# Mutating a minibinder against a gammaproteobacterial orphan protein

The target was an orphan protein from Gammaproteobacteria, or possibly one domain of it.

Target sequence: MNNIELSESGNKLAEEIDRLACDYHIKSDQHEILKWEASILWAKSKDLIEDCGLLETLKDSTLLSKWGSYLVKEIPEVAIKVEEFHQHYNRIKSR

Starting binder, 64 residues: SRRKRRLIREAVRLIREILRRAKGQRPRIYFFKEVEKYVESGELNEKKLEKLIKNLKKVLRKMQ

In silico complex, binder last:
Amino acid sequence: MNNIELSESGNKLAEEIDRLACDYHIKSDQHEILKWEASILWAKSKDLIEDCGLLETLKDSTLLSKWGSYLVKEIPEVAIKVEEFHQHYNRIKSR
Amino acid sequence: SRRKRRLIREAVRLIREILRRAKGQRPRIYFFKEVEKYVESGELNEKKLEKLIKNLKKVLRKMQ
């Protein structure tokens, strides 16, 4: 899967997760986790096409590591796709 | 420190300009709002703030 295809996949997942967040109360942890995951998927998808160094600068911050494990437990079928995306993204960025 | 506060203000200024240009792309808006909160928290040191400012300028340039 090339960078353009992976970026399109990430954008679709981001949109799906953003819609799923609407199933939860706006102040709930689930809503916050889903909105944040959608924003991270969008940011990584954009980075695959237009790498401006932003995510590399932020990678060790608490901002990017905040929520991952909770998604796996709440929505496992979406979490599988999200984990696959992050694994592919990391493989590409480590090359 | 006085220099760190200047760097935070500059980073926030750039983030707010990105948000102004984002034209309602919700995940982009949410992402940069969270980055703004993180910058304002003071967790980033001066070296990270300088690098972040450089990268935010690149983001703005590509949004033209």

The target site combined a helical surface, including D18, W36, W42, L54 and T57, with loops bearing C52, T62, L63 and K66. The binder met it mainly through its second and third helices. All structures and effects described here were computed from predictions of the interface, not measured. Each round mutated the template, the best binder so far.

## Round 1: E34→R and Y38→F

E34→R with Y38→F made the modelled interaction much weaker. Binder E34 had rested against target W36, and Y38 against target L58, S61 and L63. The mutations reversed a charge and removed a hydroxyl, but no reliable placement emerged to show which mattered.

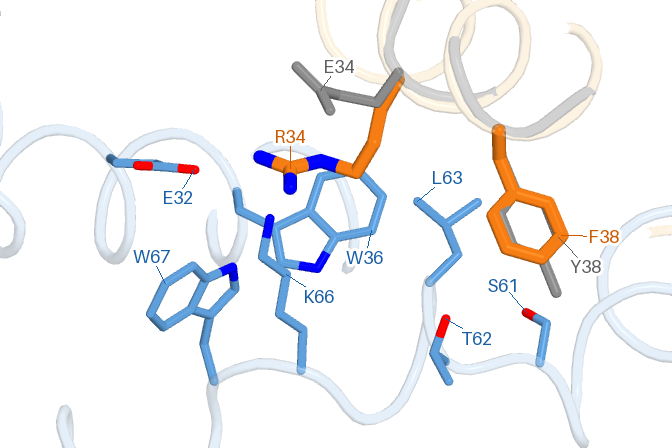
E34→R and Y38→F overlaid on the earlier pose near target W36, L63 and K66, with old side chains gray, new ones orange and target residues blue. Dashes in these pictures mark polar contacts in a single prediction; the description keeps to bonds found in a majority of the models.

## Round 2: K48→M and K62→F

K48→M and K62→F greatly strengthened the modelled interaction and entered the template. In the third helix, M48 settled against target T57, which the lysine had only grazed. F62 kept its predecessor's contacts with target E50 and C52. Uncharged, hydrophobic side chains may suit these patches better, although binder R26 and R28 also lost their proximity to positive target residues.

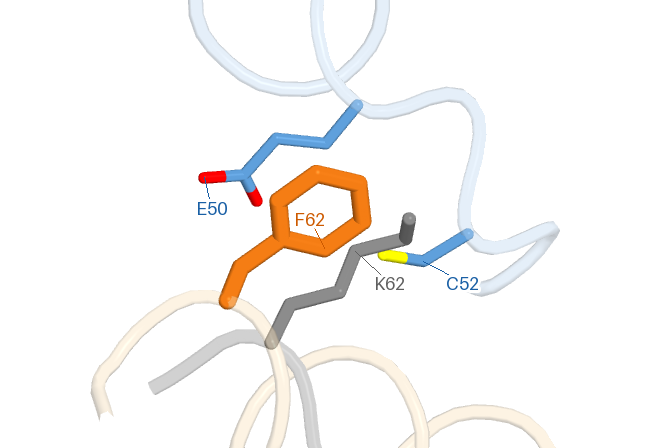
K62→F beside target E50 and C52.

## Round 3: R26→H and E34→I

With R26→H and E34→I, the modelled interaction weakened sharply. In the template, binder R26 formed a salt bridge with target D18, and E34 another with target K66. The variant could not be placed with confidence, plausibly because mostly neutral histidine and nonpolar isoleucine are poor substitutes in ion pairs.

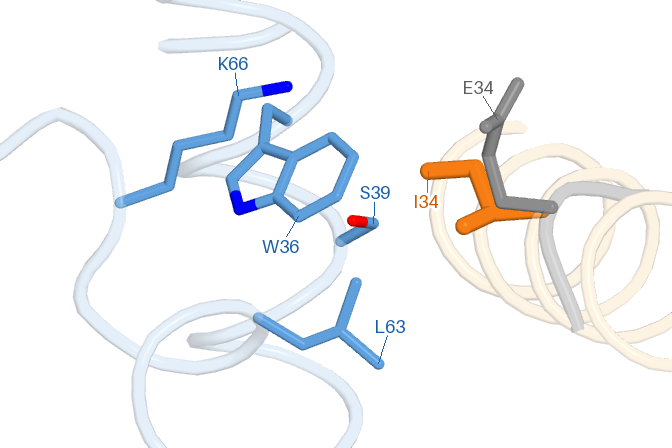
E34→I near target W36, L63 and K66.

## Round 4: R28→K and E34→Q

R28→K and E34→Q weakened the modelled interaction. Binder K28 still lay against target W42, but Q34 exchanged contact with target W36 for W67 and lost the bridge to K66. Glutamine resembles glutamate without its charge, suggesting an electrostatic cost.

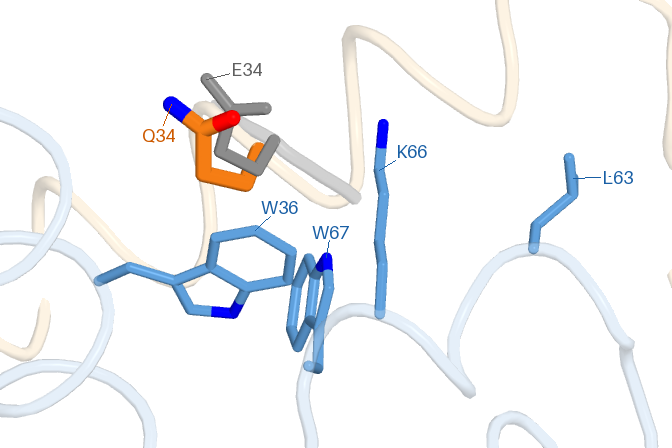
E34→Q among target W36, K66 and W67.

## Round 5: K51→S and L52→F

The modelled interaction became far weaker after K51→S and L52→F. Binder position 51 remained marginal to target T57, while F52 pressed against target L54, T57 and L58, which leucine had merely brushed. The larger ring may have shifted the binder, since its P27 lost target D18 and A38, and its M48 lost target T57.

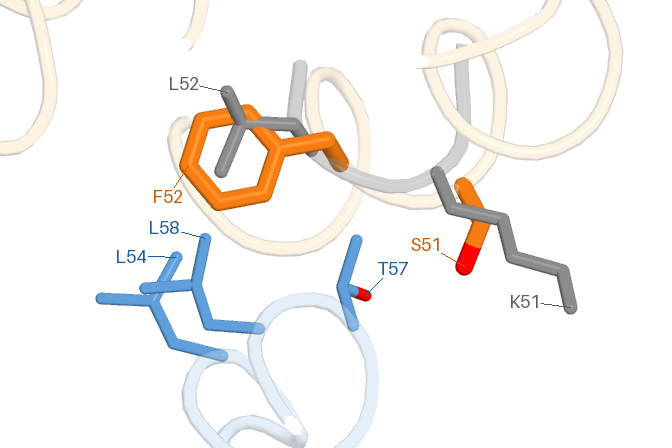
K51→S and L52→F beside target L54, T57 and L58.

## Round 6: E34→I and V59→P

E34→I paired with V59→P left the modelled interaction much weaker. Binder I34 touched target W36 and L63 but could not bridge to K66. P59 lost valine's contact with target C52, and proline, lacking a backbone amide hydrogen, may also have distorted the third helix.

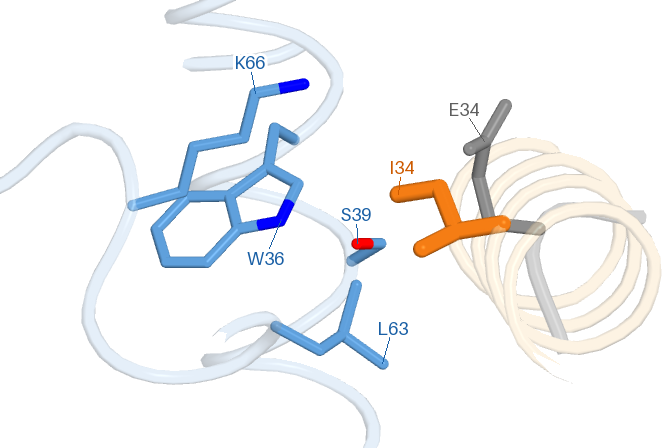
E34→I with target W36, S39, L63 and K66.

## Round 7: Y38→T, S41→K and L44→I

Y38→T, S41→K and L44→I gave a stronger modelled interaction, and all were carried forward. Binder T38 only skimmed target S61 and L63, abandoning tyrosine's contact with L58. Position 41 stayed clear of the target, and loop residue I44 grazed target L58. Elsewhere, binder Q25 and Y30 gained hydrogen bonds to target W42 and D18, respectively, so the benefit may have come from an adjusted fit.

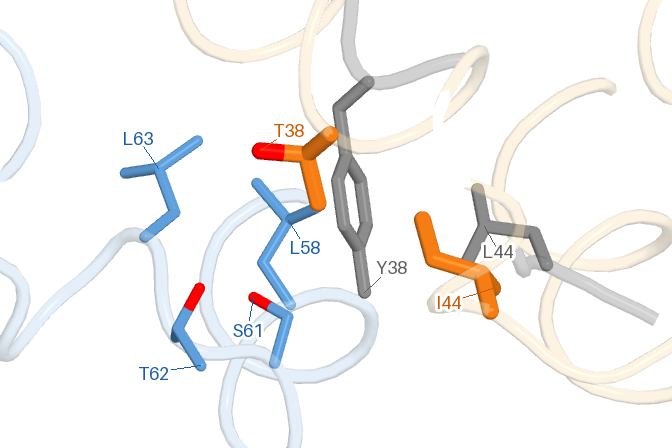
Y38→T and L44→I near target L58, S61 and L63.

## Round 8: E34→I and L52→I

Combining E34→I with L52→I greatly weakened the modelled interaction. Binder E34 had touched target L63 and paired with K66, whereas L52 lay only lightly against target L54 and T57. No dependable pose was found. The missing charge was again a plausible cause, though β-branching at position 52 could have contributed.

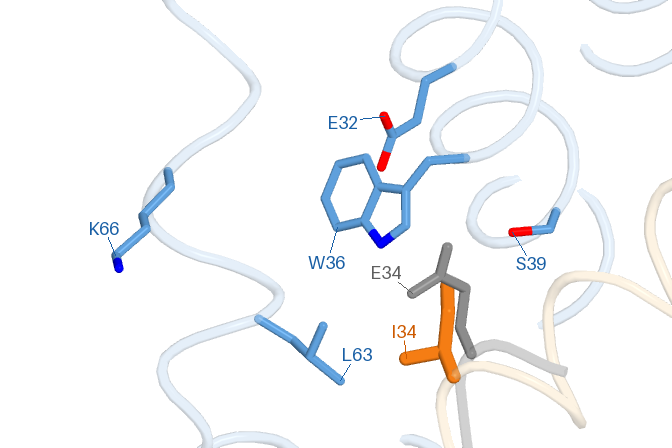
E34→I near target W36, L63 and K66.

## Round 9: R28→M and M48→E

A weaker modelled interaction followed R28→M and M48→E. Binder M28 preserved the contact with target W42, but E48 no longer reached target T57, perhaps because a carboxylate prefers solvent. The hydrogen bond from binder Q25 to target W42 also disappeared.

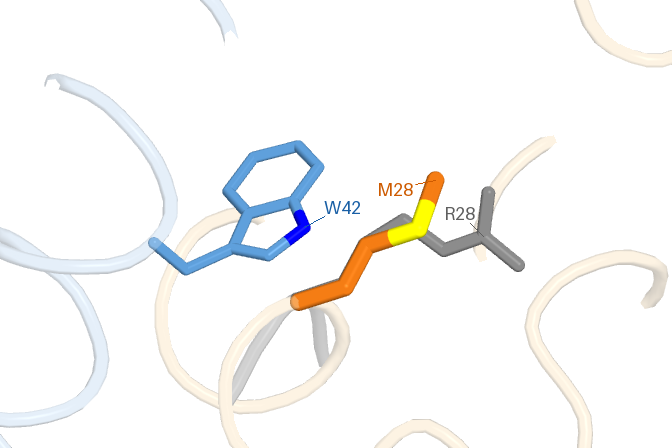
R28→M against target W42.

## Round 10: Y30→F and E34→D

Y30→F and E34→D weakened the modelled interaction substantially. Without the hydroxyl, binder F30 lost its hydrogen bond and contact with target D18, retaining K35. Binder D34 still touched target L63 but made no bridge to K66, presumably being too short. Two conservative mutations thus each removed a polar link.

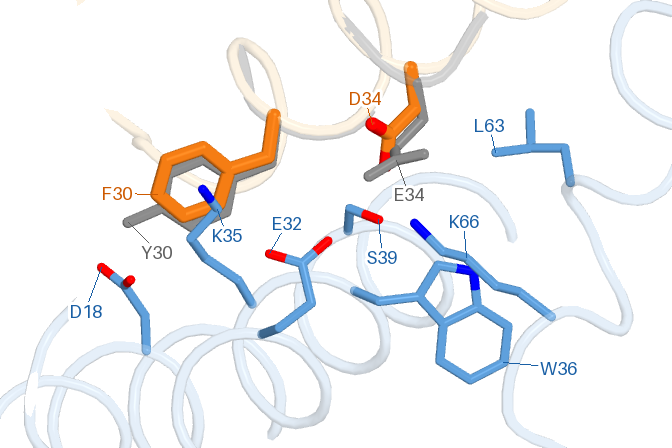
Y30→F and E34→D with target D18, K35, L63 and K66.

## Round 11: F32→L, E43→M and K51→R

F32→L, E43→M and K51→R produced a far weaker modelled interaction. Binder F32 had lain against target W42 and L54, loop residue E43 had hydrogen-bonded to target T62, including its backbone, and K51 had grazed target T57. Losing either the ring or the carboxylate could explain why no trustworthy arrangement emerged.

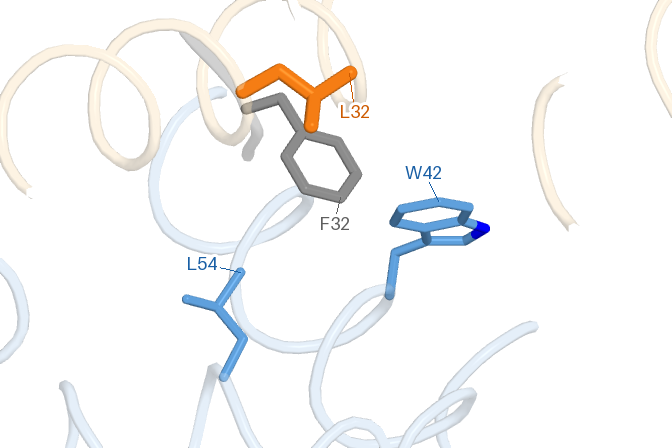
F32→L beside target W42 and L54.

## Round 12: F31→W and E34→L

Under F31→W and E34→L, the modelled interaction was much weaker. Binder F31 had nestled among target S39, W42, A43, L55 and L58, where tryptophan may be too large. Leucine at binder position 34 also forfeited the charge facing target K66. The variant's position remained uncertain.

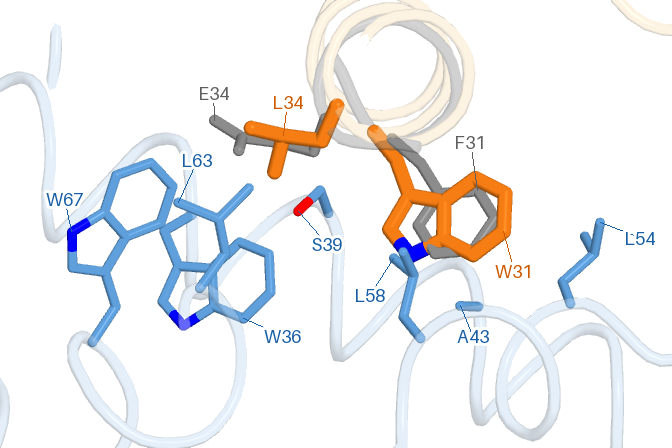
F31→W and E34→L among target W36, S39, A43 and L63.

## Round 13: K51→W and L52→F

K51→W with L52→F sharply weakened the modelled interaction. Binder K51 had only brushed target T57, and L52 target L54 and T57. Two aromatic rings may have crowded this edge, but without a reliable pose that remained conjecture.

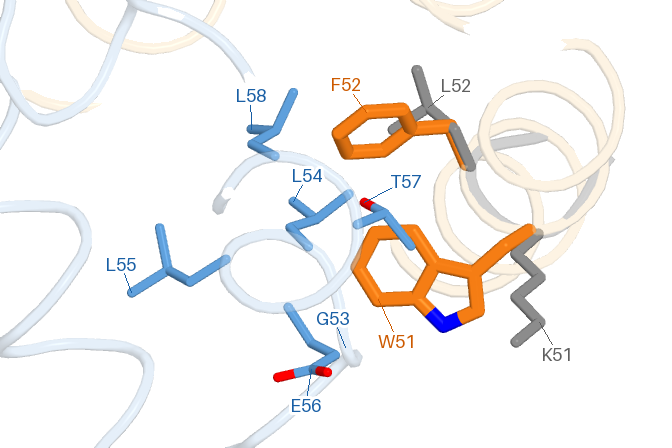
K51→W and L52→F overlaid on the earlier pose near target L54, T57 and L58.

## Round 14: P27→Q and F31→Q

The modelled interaction weakened greatly with P27→Q and F31→Q. Binder P27 had contacted target A14, A38 and W42, with F31 on the other nonpolar patch adjoining W42. Polar amides probably suited these surfaces poorly, and the binder could not be confidently positioned.

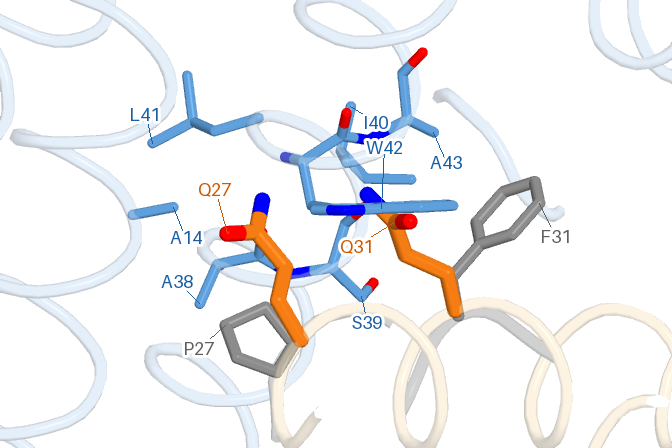
P27→Q and F31→Q overlaid on the earlier pose near target A14, A38, W42 and A43.

## Round 15: L19→E and R28→M

L19→E and R28→M strengthened the modelled interaction and joined the template. Binder position 19, in the first helix, made no lasting target contact before or after, and M28 lay against target W42 as arginine had. Binder Y30 gained target S39 and E34 regained target W36, while Q25 lost its hydrogen bond. These contacts did not clearly explain the gain. Because round 9 put R28→M on the same template, the comparison suggested that M48→E had been the liability there.

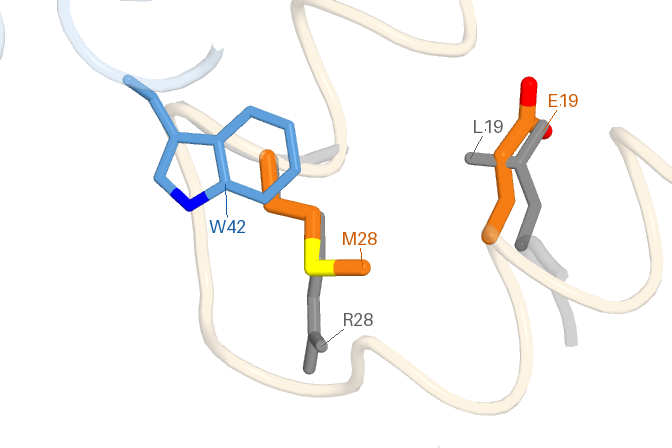
R28→M, from the variant also carrying L19→E, beside target W42.

## Round 16: F31→S and F62→R

F31→S and F62→R made the modelled interaction far weaker. Binder F31 had covered target S39, W42, A43 and L55, and F62 had touched target C52. Serine is too small to cover the same surface, and arginine restored a charge at position 62. No credible pose remained to separate the effects.

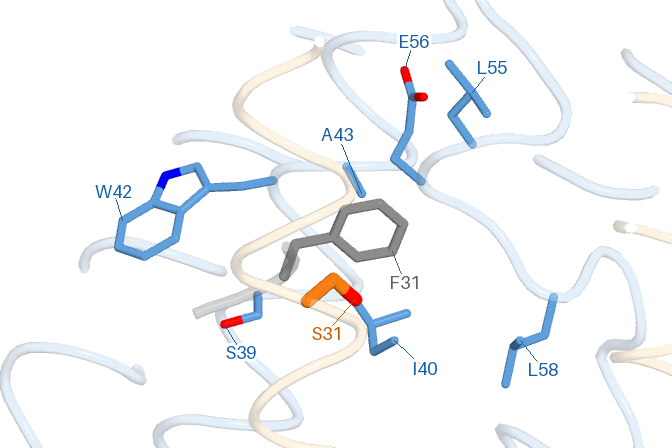
F31→S near target S39, W42, A43 and L55.

## Round 17: Y30→K and E43→S

After Y30→K and E43→S, the modelled interaction was much weaker. Binder Y30 had hydrogen-bonded to target D18 and touched K35, A38 and S39, while binder E43 had bonded to target T62. Lysine might be repelled by target K35, and serine might fall short of T62, but the placement was too uncertain to tell.

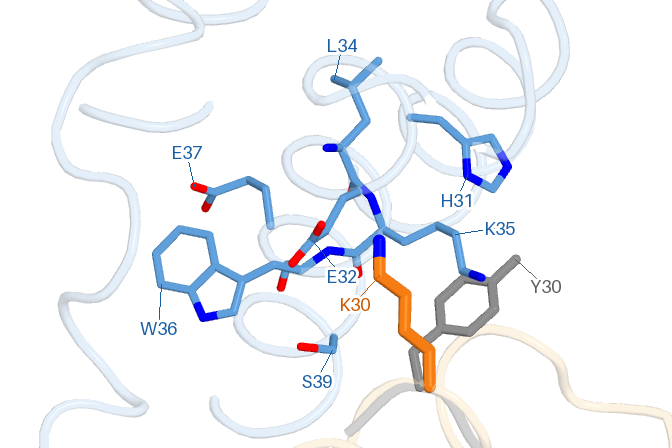
Y30→K overlaid on the earlier pose near target K35, W36 and S39.

## The resulting binder

The best design came from round 15 and carried L19→E, R28→M, Y38→T, S41→K, L44→I, K48→M and K62→F. Its interface was confidently predicted, and its modelled interaction was far stronger than that of the starting binder.

Final sequence: SRRKRRLIREAVRLIREIERRAKGQRPMIYFFKEVEKTVEKGEINEKMLEKLIKNLKKVLRFMQ

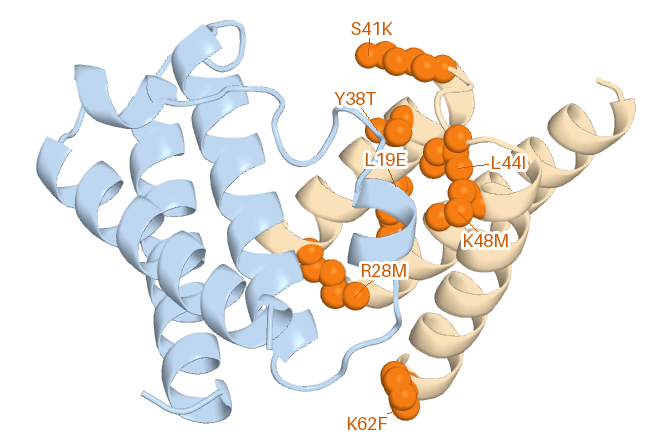
The final complex, with the target pale blue, the binder pale orange and side chains differing from the start as orange spheres.

## What the predictions favored

Because mutations always came in groups, these preferences were inferences. The predictions favored a hydrophobic center around target W42, supplied by binder P27, M28, F31 and F32. Variants with a larger or polar residue at position 31 all fared badly.

Around that center, they favored polar groups with the right reach: binder R26 and Y30 for target D18, E34 for target K66, and E43 for target T62. Every variant that replaced E34, even with aspartate or glutamine, had a weaker modelled interaction.

Along the third helix, they favored hydrophobic binder residues, with M48 against target T57 and V59 and F62 against target C52, alongside hydrogen bonds from binder N55 to the backbone of target C52 and G53. The changes to avoid appeared to be charge at binder positions 48 and 62, aromatic bulk at 51 and 52, and proline at 59.